# Tuning a minibinder against a Verrucomicrobiota monooxygenase

The target was a monooxygenase from Verrucomicrobiota.

Target sequence: MKDRLSKLNVLVVRYKYDLREDNDIIELSKNEEMLKIWSTIPGLGVKFALANPDENEYGGVYLFEDDESLEAFLASPLLKEWGEHPDVSELTFRKYQVLPDFTLKTIKPNYISGDFINDLAPKS

Starting binder: SLDPKLAEEIKKDLKKALIKKGLDLVWDVVKNWNYTAEKLDDGSYRITLKNGNARVTVIMPSKKVRKDAVEKLAWDAFGVVMVFL

Modelled complex:
Amino acid sequence: MKDRLSKLNVLVVRYKYDLREDNDIIELSKNEEMLKIWSTIPGLGVKFALANPDENEYGGVYLFEDDESLEAFLASPLLKEWGEHPDVSELTFRKYQVLPDFTLKTIKPNYISGDFINDLAPKS
Amino acid sequence: SLDPKLAEEIKKDLKKALIKKGLDLVWDVVKNWNYTAEKLDDGSYRITLKNGNARVTVIMPSKKVRKDAVEKLAWDAFGVVMVFL
């Protein structure tokens, strides 16, 4: 686990975007067709999609398996055009490395599997 | 009043606009959405793309500014589809 953590390349993305009254971020997050894009991103291991809709602020924490995959994502036309989007402001991209010793001391056993994600989701 | 011929023309134009921007992934999502063009009482058109609860709407004041309306539609489709960036 420590060796895998030290190889993770973290990208944090943040921006302002007015989603308008026609759309709701929670309902959009359930749209399977929109979610397919994220499964095709090379080298992306996991993404924590983030929303603060009261502030029109969105973003994500991206864990890439290597720096090459992260840099390819950053260089994509997708991200370039997002930065040129007339309704997007305060767009930032920040790269981080994981500190494996500290991170390992904070991991709880139930957070190292897919069951952690399922346990956080509302049951209906 | 609905104009399904205009809706199909807008869909073709939207594909070209998105691909020109390198946003093929956005097109892959919205190509399967429902497209409508509704002529309003003032002569403008309401262009709507819809899939369940996901929606993009642009007002096209006249057919003379269709390129501008398609450009807005491309940006708005991009925004809604990619708000999870």
């Amino acid at each position: 686990m420590k060796d895998r953590l030290s190889k993770l390349n973290v990208l944090v993305v943040r921006y302002k975007y007015d989603l308008r009254e026609d759309n709701d971020i929670i309902e959009l997050s359930k749209n399977e067709e929109m979610l397919k894009i994220w499964s095709t991103i090379p080298g992306l291991g996991v993404k924590f999609a983030l929303a603060n809709p009261d502030e029109n602020e969105y973003g994500g924490v991206y864990l890439f398996e290597d720096d090459e995959s992260l840099e390819a994502f950053l260089a994509s036309p997708l991200l370039k055009e997002w930065g040129e989007h007339p309704d997007v402001s305060e767009l930032t991209f920040r790269k981080y490395q994981v500190l494996p010793d500290f991170t390992l001391k904070t991991i709880k056993p139930n957070y190292i599997s897919g069951d952690f994600i399922n346990d956080l989701a509302p049951k209906s | 009043s609905l104009d399904p011929k205009l809706a199909e023309e807008i869909k073709k134009d939207l594909k070209k606009a998105l691909i020109k921007k390198g946003l093929d992934l956005v097109w892959d999502v919205v190509k399967n959405w429902n497209y409508t063009a509704e002529k309003l009482d003032d002569g403008s058109y309401r262009i709507t793309l819809k899939n369940g609860n996901a929606r993009v709407t642009v007002i096209m004041p006249s057919k003379k500014v269709r390129k501008d309306a398609v450009e807005k539609l491309a940006w708005d489709a991009f925004g809604v589809v990619m708000v999870f960036l």

All structures and shifts in binding described here were computed, and none was checked by experiment.

## 1. F78L, M82E and L85V

Binder residues Phe78, Met82 and Leu85 all lay against target Trp82 and its neighbours. The candidate ranked worse than the start. Leu78 only grazed the target, Glu82 kept just Trp82, and Val85 lost a backbone hydrogen bond to target Tyr15. Trimming side chains and adding charge probably suited this hydrophobic patch poorly.

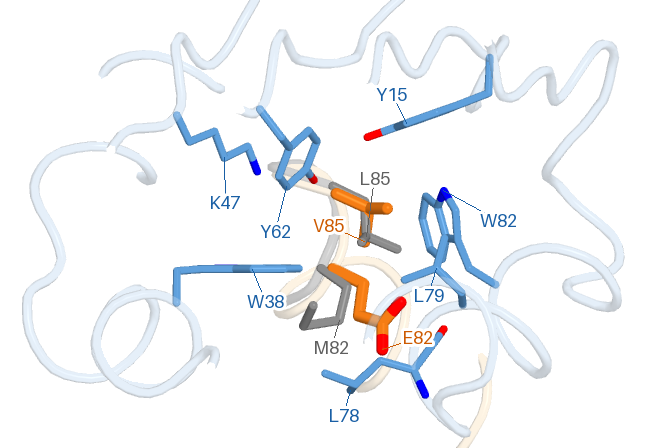
L85V and M82E near target Tyr15, Trp38 and Trp82, with old side chains gray, new ones orange and target residues blue. Here and below, any dashes link polar atoms that lie close in one sampled model; the discussion ignores those that don't recur across predictions.

## 2. V29F, W75Y and V83T

Binder Val29 touched target Glu33, Met34 and Ile37, Trp75 covered target Glu84 through Pro86, and Val83 sat by target Tyr17 and Leu19. The modelled interface improved, making this the parent sequence. Phe29 additionally reached target Asn31, while Tyr75 gave up Glu84 and Thr83 gave up Tyr17. New backbone hydrogen bonds to target Trp38 and Tyr15 may have helped, though no single change could be credited.

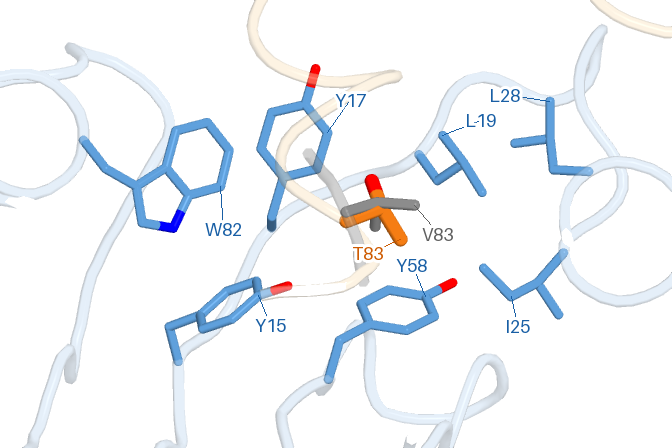
V83T beside target Tyr15, Tyr17, Leu19 and Ile25.

## 3. I19K, D76K and F78L

Binder Ile19 had no lasting target contact, Asp76 paired with target Arg20 but sat near target Asp87, and Phe78 touched target Leu78, Glu81, Trp82 and His85. Together the changes were predicted to strengthen binding, and all were kept. Lys19 stayed clear of the interface, Lys76 brushed His85, and binder Leu78 retained Glu81 and Trp82. Relief of like-charge repulsion and a new salt bridge from binder Lys21 to Glu81 were plausible causes.

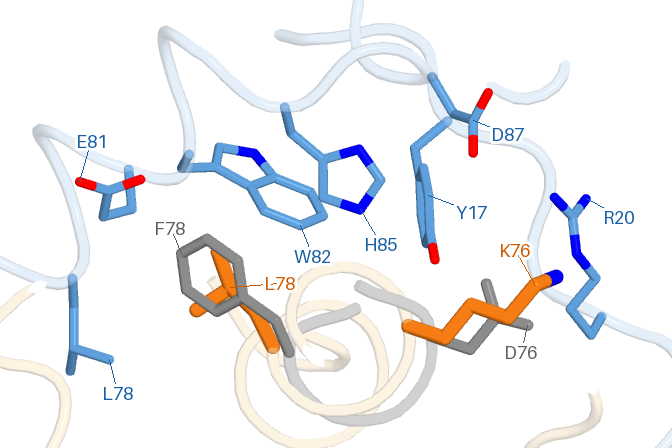
F78L and D76K with target Arg20, Trp82, His85 and Asp87.

## 4. K21R, L25F and F29M

In the parent sequence, Lys21 paired with target Glu81, Leu25 skimmed target Ile37 and Leu78, and Phe29 met target Glu33 and Met34. This candidate ranked far worse. Arg21 kept the salt bridge without the packing, while Phe25 and Met29 gained contacts. Binder Leu23, however, left target Pro77 and Leu78, so added bulk may have displaced a useful neighbour.

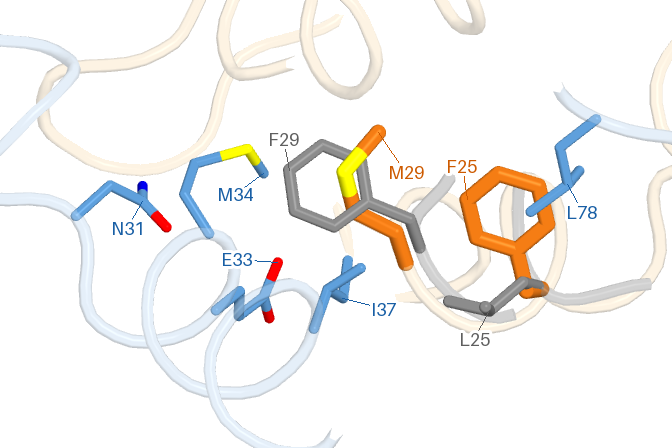
F29M and L25F facing target Met34, Ile37 and Leu78.

## 5. L23F, Y75F and L85T

Binder Leu23 rested on target Pro77, Leu78 and Glu81, and Tyr75 hydrogen-bonded to Glu81. The terminal Leu85 filled a pocket of target Val13, Tyr15, Trp38, Phe73, Leu79 and Trp82. Predicted binding weakened sharply. The binder shifted, Phe23 moved toward target Glu84, Phe75 lacked the bonding hydroxyl, and Thr85 lost most of the pocket. Threonine was probably too small and polar for it.

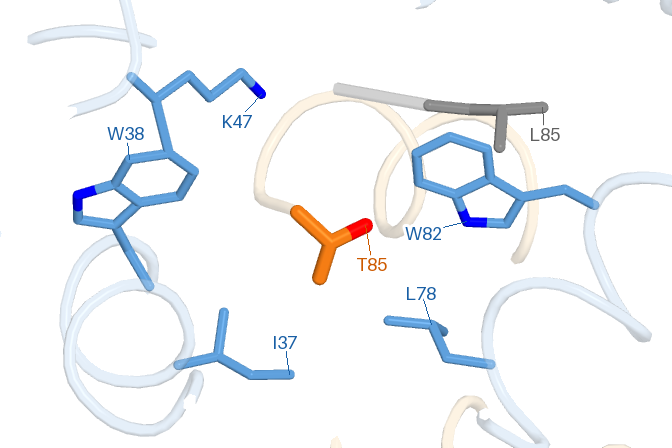
L85T near target Trp38, Leu78 and Trp82, with the old binder laid onto the new pose.

## 6. N53E, L78F and V81F

Binder Asn53 hovered by target Glu27, binder Leu78 touched target Glu81 and Trp82, and Val81 met target Ile37. The result was inferior by the score. Both phenylalanines gained contacts, but Glu53 put a negative charge beside Glu27, and binder Lys21 lost its salt bridge. Those electrostatic costs may have outweighed the extra packing.

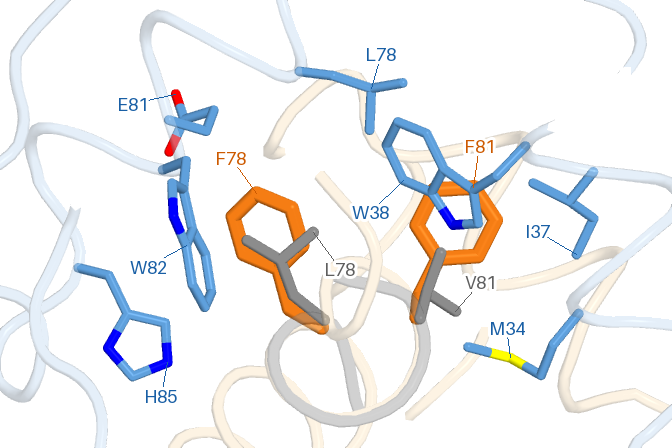
L78F and V81F among target Ile37, Trp38, Leu78 and Trp82.

## 7. N53S and Y75H

Binder Asn53 made only glancing contacts, whereas Tyr75 bonded to target Glu81 and lay on target His85 and Pro86. The ranking was essentially unchanged, and the parent sequence stayed. Ser53 remained peripheral, and His75 kept the packing and a backbone hydrogen bond to His85. A new salt bridge from binder Lys76 to target Glu21 perhaps offset the lost Glu81 bond.

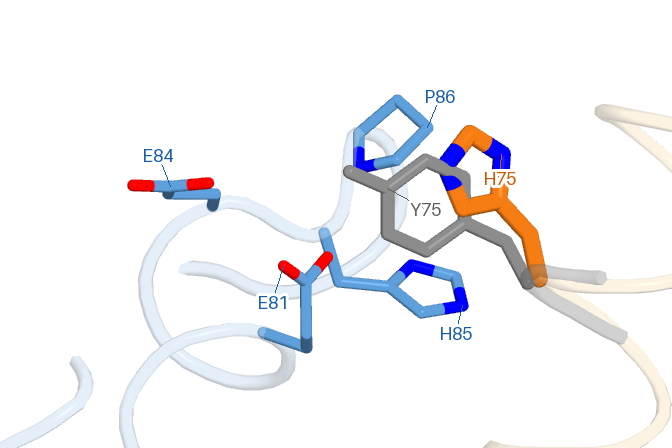
Y75H beside target Glu81, His85 and Pro86.

## 8. L25V and Y75W

Binder Leu25 scarcely reached target Ile37 and Leu78, while Tyr75 engaged target Glu81, His85 and Pro86. The candidate ranked better and became the parent sequence. Val25 settled against Ile37 and Leu78, Trp75 spread across target Glu81, Glu84, His85 and Pro86, and binder Lys76 paired with target Asp22. A closer fit at either changed site could explain the gain.

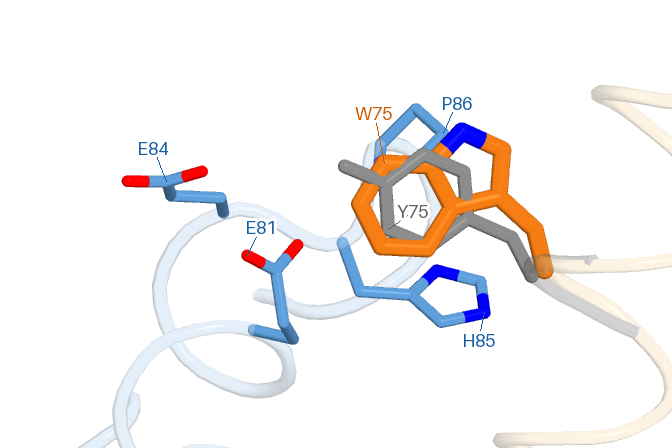
Y75W against target Glu81, Glu84, His85 and Pro86.

## 9. W75T and K76N

Binder Trp75 supplied that broad coverage, and Lys76 the salt bridge to target Asp22. With both replaced, the modelled interface deteriorated. Thr75 held target His85 and Pro86 but missed Glu81 and Glu84, and Asn76 hydrogen-bonded to target Arg20 instead. That bond apparently could not repay the lost surface and charge pairing.

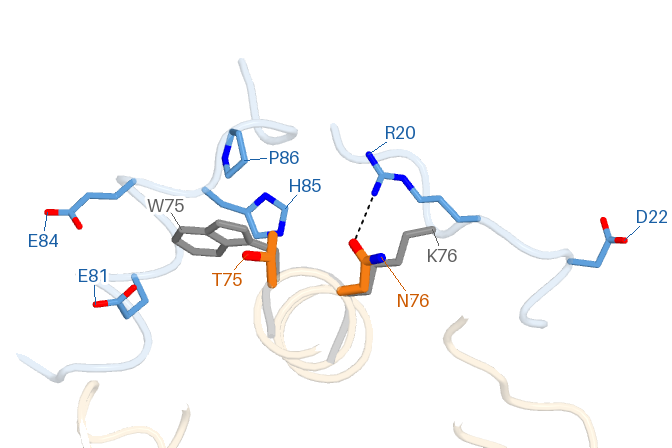
W75T and K76N near target Arg20, Asp22, Glu84 and His85.

## 10. A54E, W75K and K76Q

Binder Ala54 lightly touched target Asn23 and Leu28, while Trp75 and Lys76 held the same contacts as before. These changes were predicted to weaken binding. Glu54 reached Leu28, but Lys75 lost target Glu81 and Glu84, and Gln76 found no stable partner. Binder Arg55 also lost its backbone hydrogen bond to Asn23, which probably added to the cost.

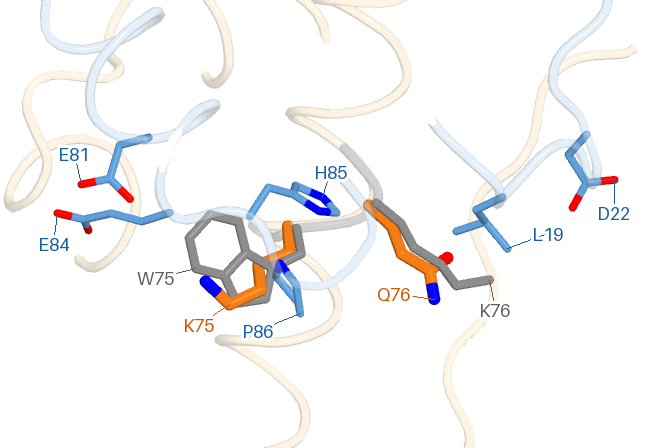
W75K and K76Q with target Asp22, Glu81, Glu84 and His85.

## 11. T83N and L85Y

Binder Thr83 lay against target Leu19, Ile25 and Leu28, and Leu85 occupied its hydrophobic pocket. The candidate was far inferior by the score. Asn83 turned to target Tyr15 and Tyr17, while Tyr85 moved to target Met34, Leu35 and Trp38 and took over binder Phe84's backbone bond to target Lys47. Tyrosine was likely too large for the pocket, forcing the tail to rearrange.

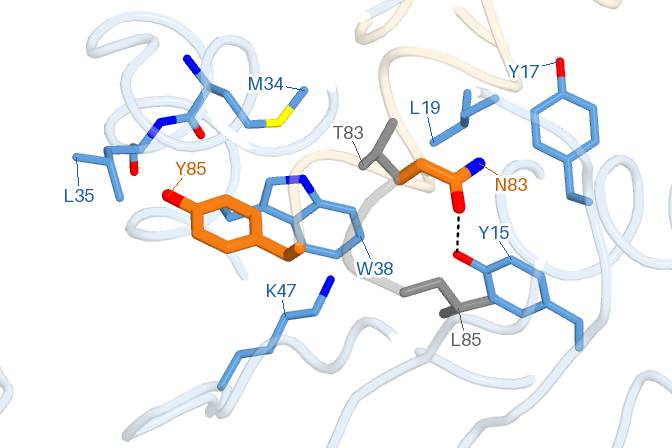
L85Y and T83N near target Tyr15, Met34 and Trp38, with the old binder laid onto the new pose.

## 12. K21A, G22Y and F84M

Binder Lys21 paired with target Glu81, Gly22 skirted target Pro77, and Phe84 nestled among target Ile25, Leu28, Ser29 and Met34. The modelled interface deteriorated greatly. Tyr22 gained a hold on Pro77, but Ala21 could form no salt bridge, and Met84 lost Ile25, Ser29 and the backbone bond to target Lys47. Either loss could have mattered.

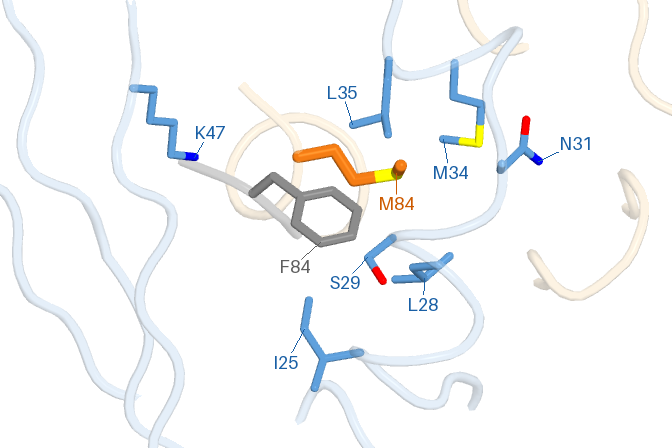
F84M among target Ile25, Leu28, Met34 and Lys47.

## 13. G22L, F29K and F84D

Binder Gly22 sat near target Pro77, Phe29 covered target Asn31, Glu33, Met34 and Ile37, and Phe84 shared Met34. A large drop in predicted binding followed. Leu22 reached Pro77, but Lys29 retained only Ile37 and Asp84 only Met34. Charged side chains were probably poor substitutes for rings on this largely nonpolar surface.

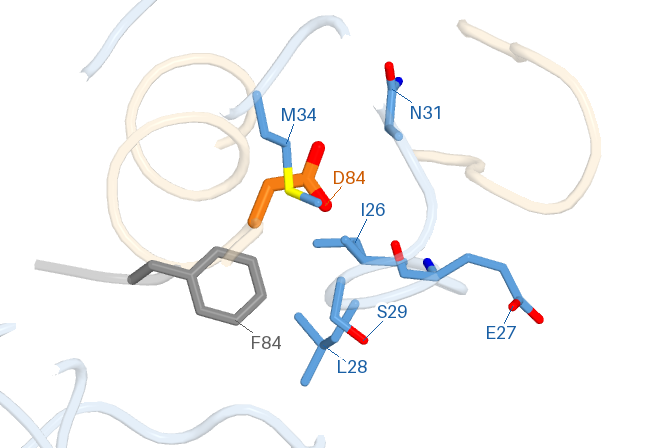
F84D near target Leu28, Ser29 and Met34, with the old binder laid onto the new pose.

## 14. L23V, N53M and F84Q

Binder Leu23 touched target Pro77, Leu78 and Glu81, Asn53 grazed target Asn23 and Glu27, and Phe84 spanned target Ile25, Leu28, Ser29 and Met34. The combination ranked much worse. Met53 gained contacts, while Val23 lost Pro77. Gln84 kept the backbone bond to target Lys47 yet lost Ile25, Leu28 and Ser29, suggesting that this bond could not replace the ring's packing.

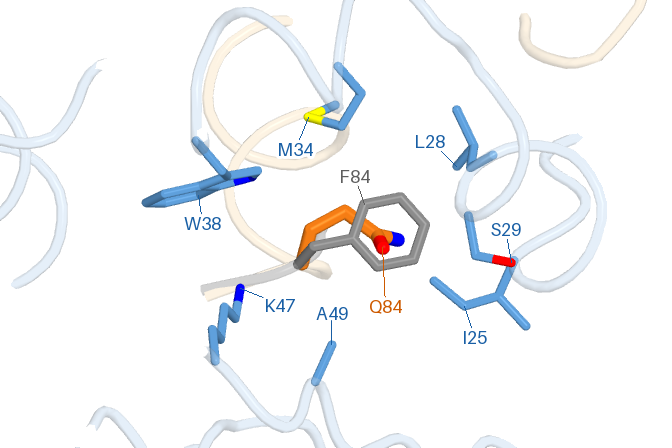
F84Q with target Ile25, Met34, Trp38 and Lys47.

## 15. R55L, G79W and V81M

Binder Arg55 bonded through its backbone to target Asn23, Gly79 lay just within reach of target Trp82 and His85, and Val81 touched target Ile37. Binding was predicted to weaken greatly. Leu55 kept the bond and all three new side chains added packing, but binder Lys21 and Leu23 lost target Glu81 and Pro77, respectively. Tryptophan in a glycine's space may have pushed the partners apart there.

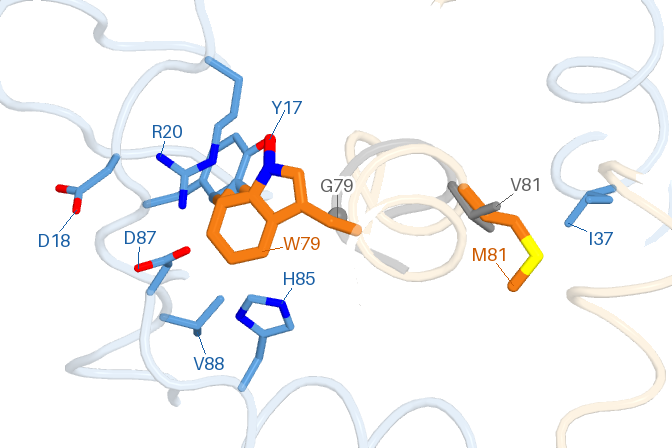
G79W and V81M near target Tyr17, Ile37 and His85.

## 16. K21Y, L78F and F84V

Binder Lys21 and Leu78 both touched target Glu81, and Phe84 occupied its site between target Ile25 and Met34. This candidate ranked far below the parent sequence. Phe78 added target Leu78, but Tyr21 lost the salt bridge and Val84 fell short of target Ile25 and Ser29. Again, those losses probably outweighed the added packing.

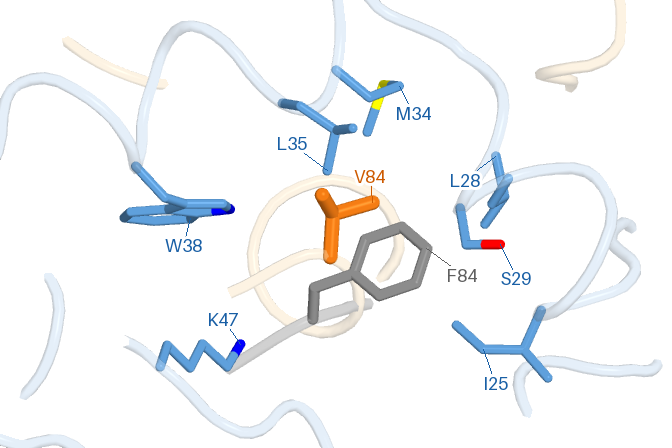
F84V among target Ile25, Leu28, Ser29 and Met34.

## The resulting design

Candidate 8 was the best overall and ranked far better than the start, with a confidently predicted interface. It carried I19K, L25V, V29F, D76K, F78L and V83T, with position 75 back at tryptophan.

Final binder: SLDPKLAEEIKKDLKKALKKKGLDVVWDFVKNWNYTAEKLDDGSYRITLKNGNARVTVIMPSKKVRKDAVEKLAWKALGVVMTFL

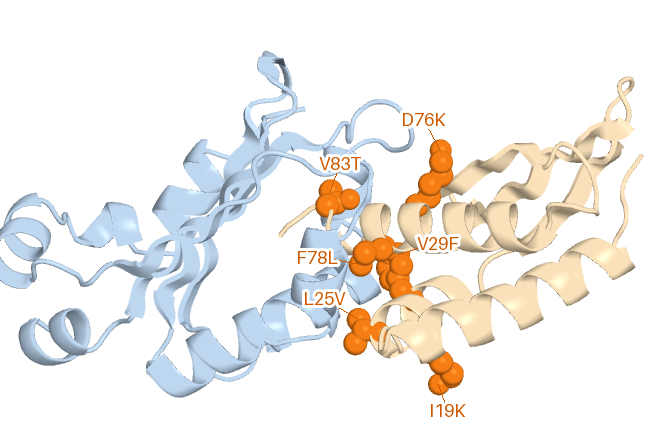
The final complex, with the target pale blue, the binder pale orange and side chains that differ from the start as orange spheres.

## What this target wants

Changes always came in groups, so preferences at single positions are inferred. The predictions most clearly favored a hydrophobic binder tail: Met82 against target Trp38 and Trp82, Phe84 between target Ile25 and Met34, and Leu85 in the aromatic-lined pocket. Backbone hydrogen bonds to target Tyr15 and Lys47 secured it. Every candidate that replaced one of these three side chains ranked worse.

Around that core, the predictions favored an aromatic ring at binder position 29, broad coverage from Trp75, and modest aliphatic side chains at 23, 25, 78 and 81. They also favored binder Lys21 and Lys76 opposite target Glu81 and Asp22.

They disfavored charged or polar replacements for the tail's hydrophobic anchors, an acid beside target Glu27, and added bulk at binder positions 25, 79 or 81, where new contacts came with the loss of existing ones.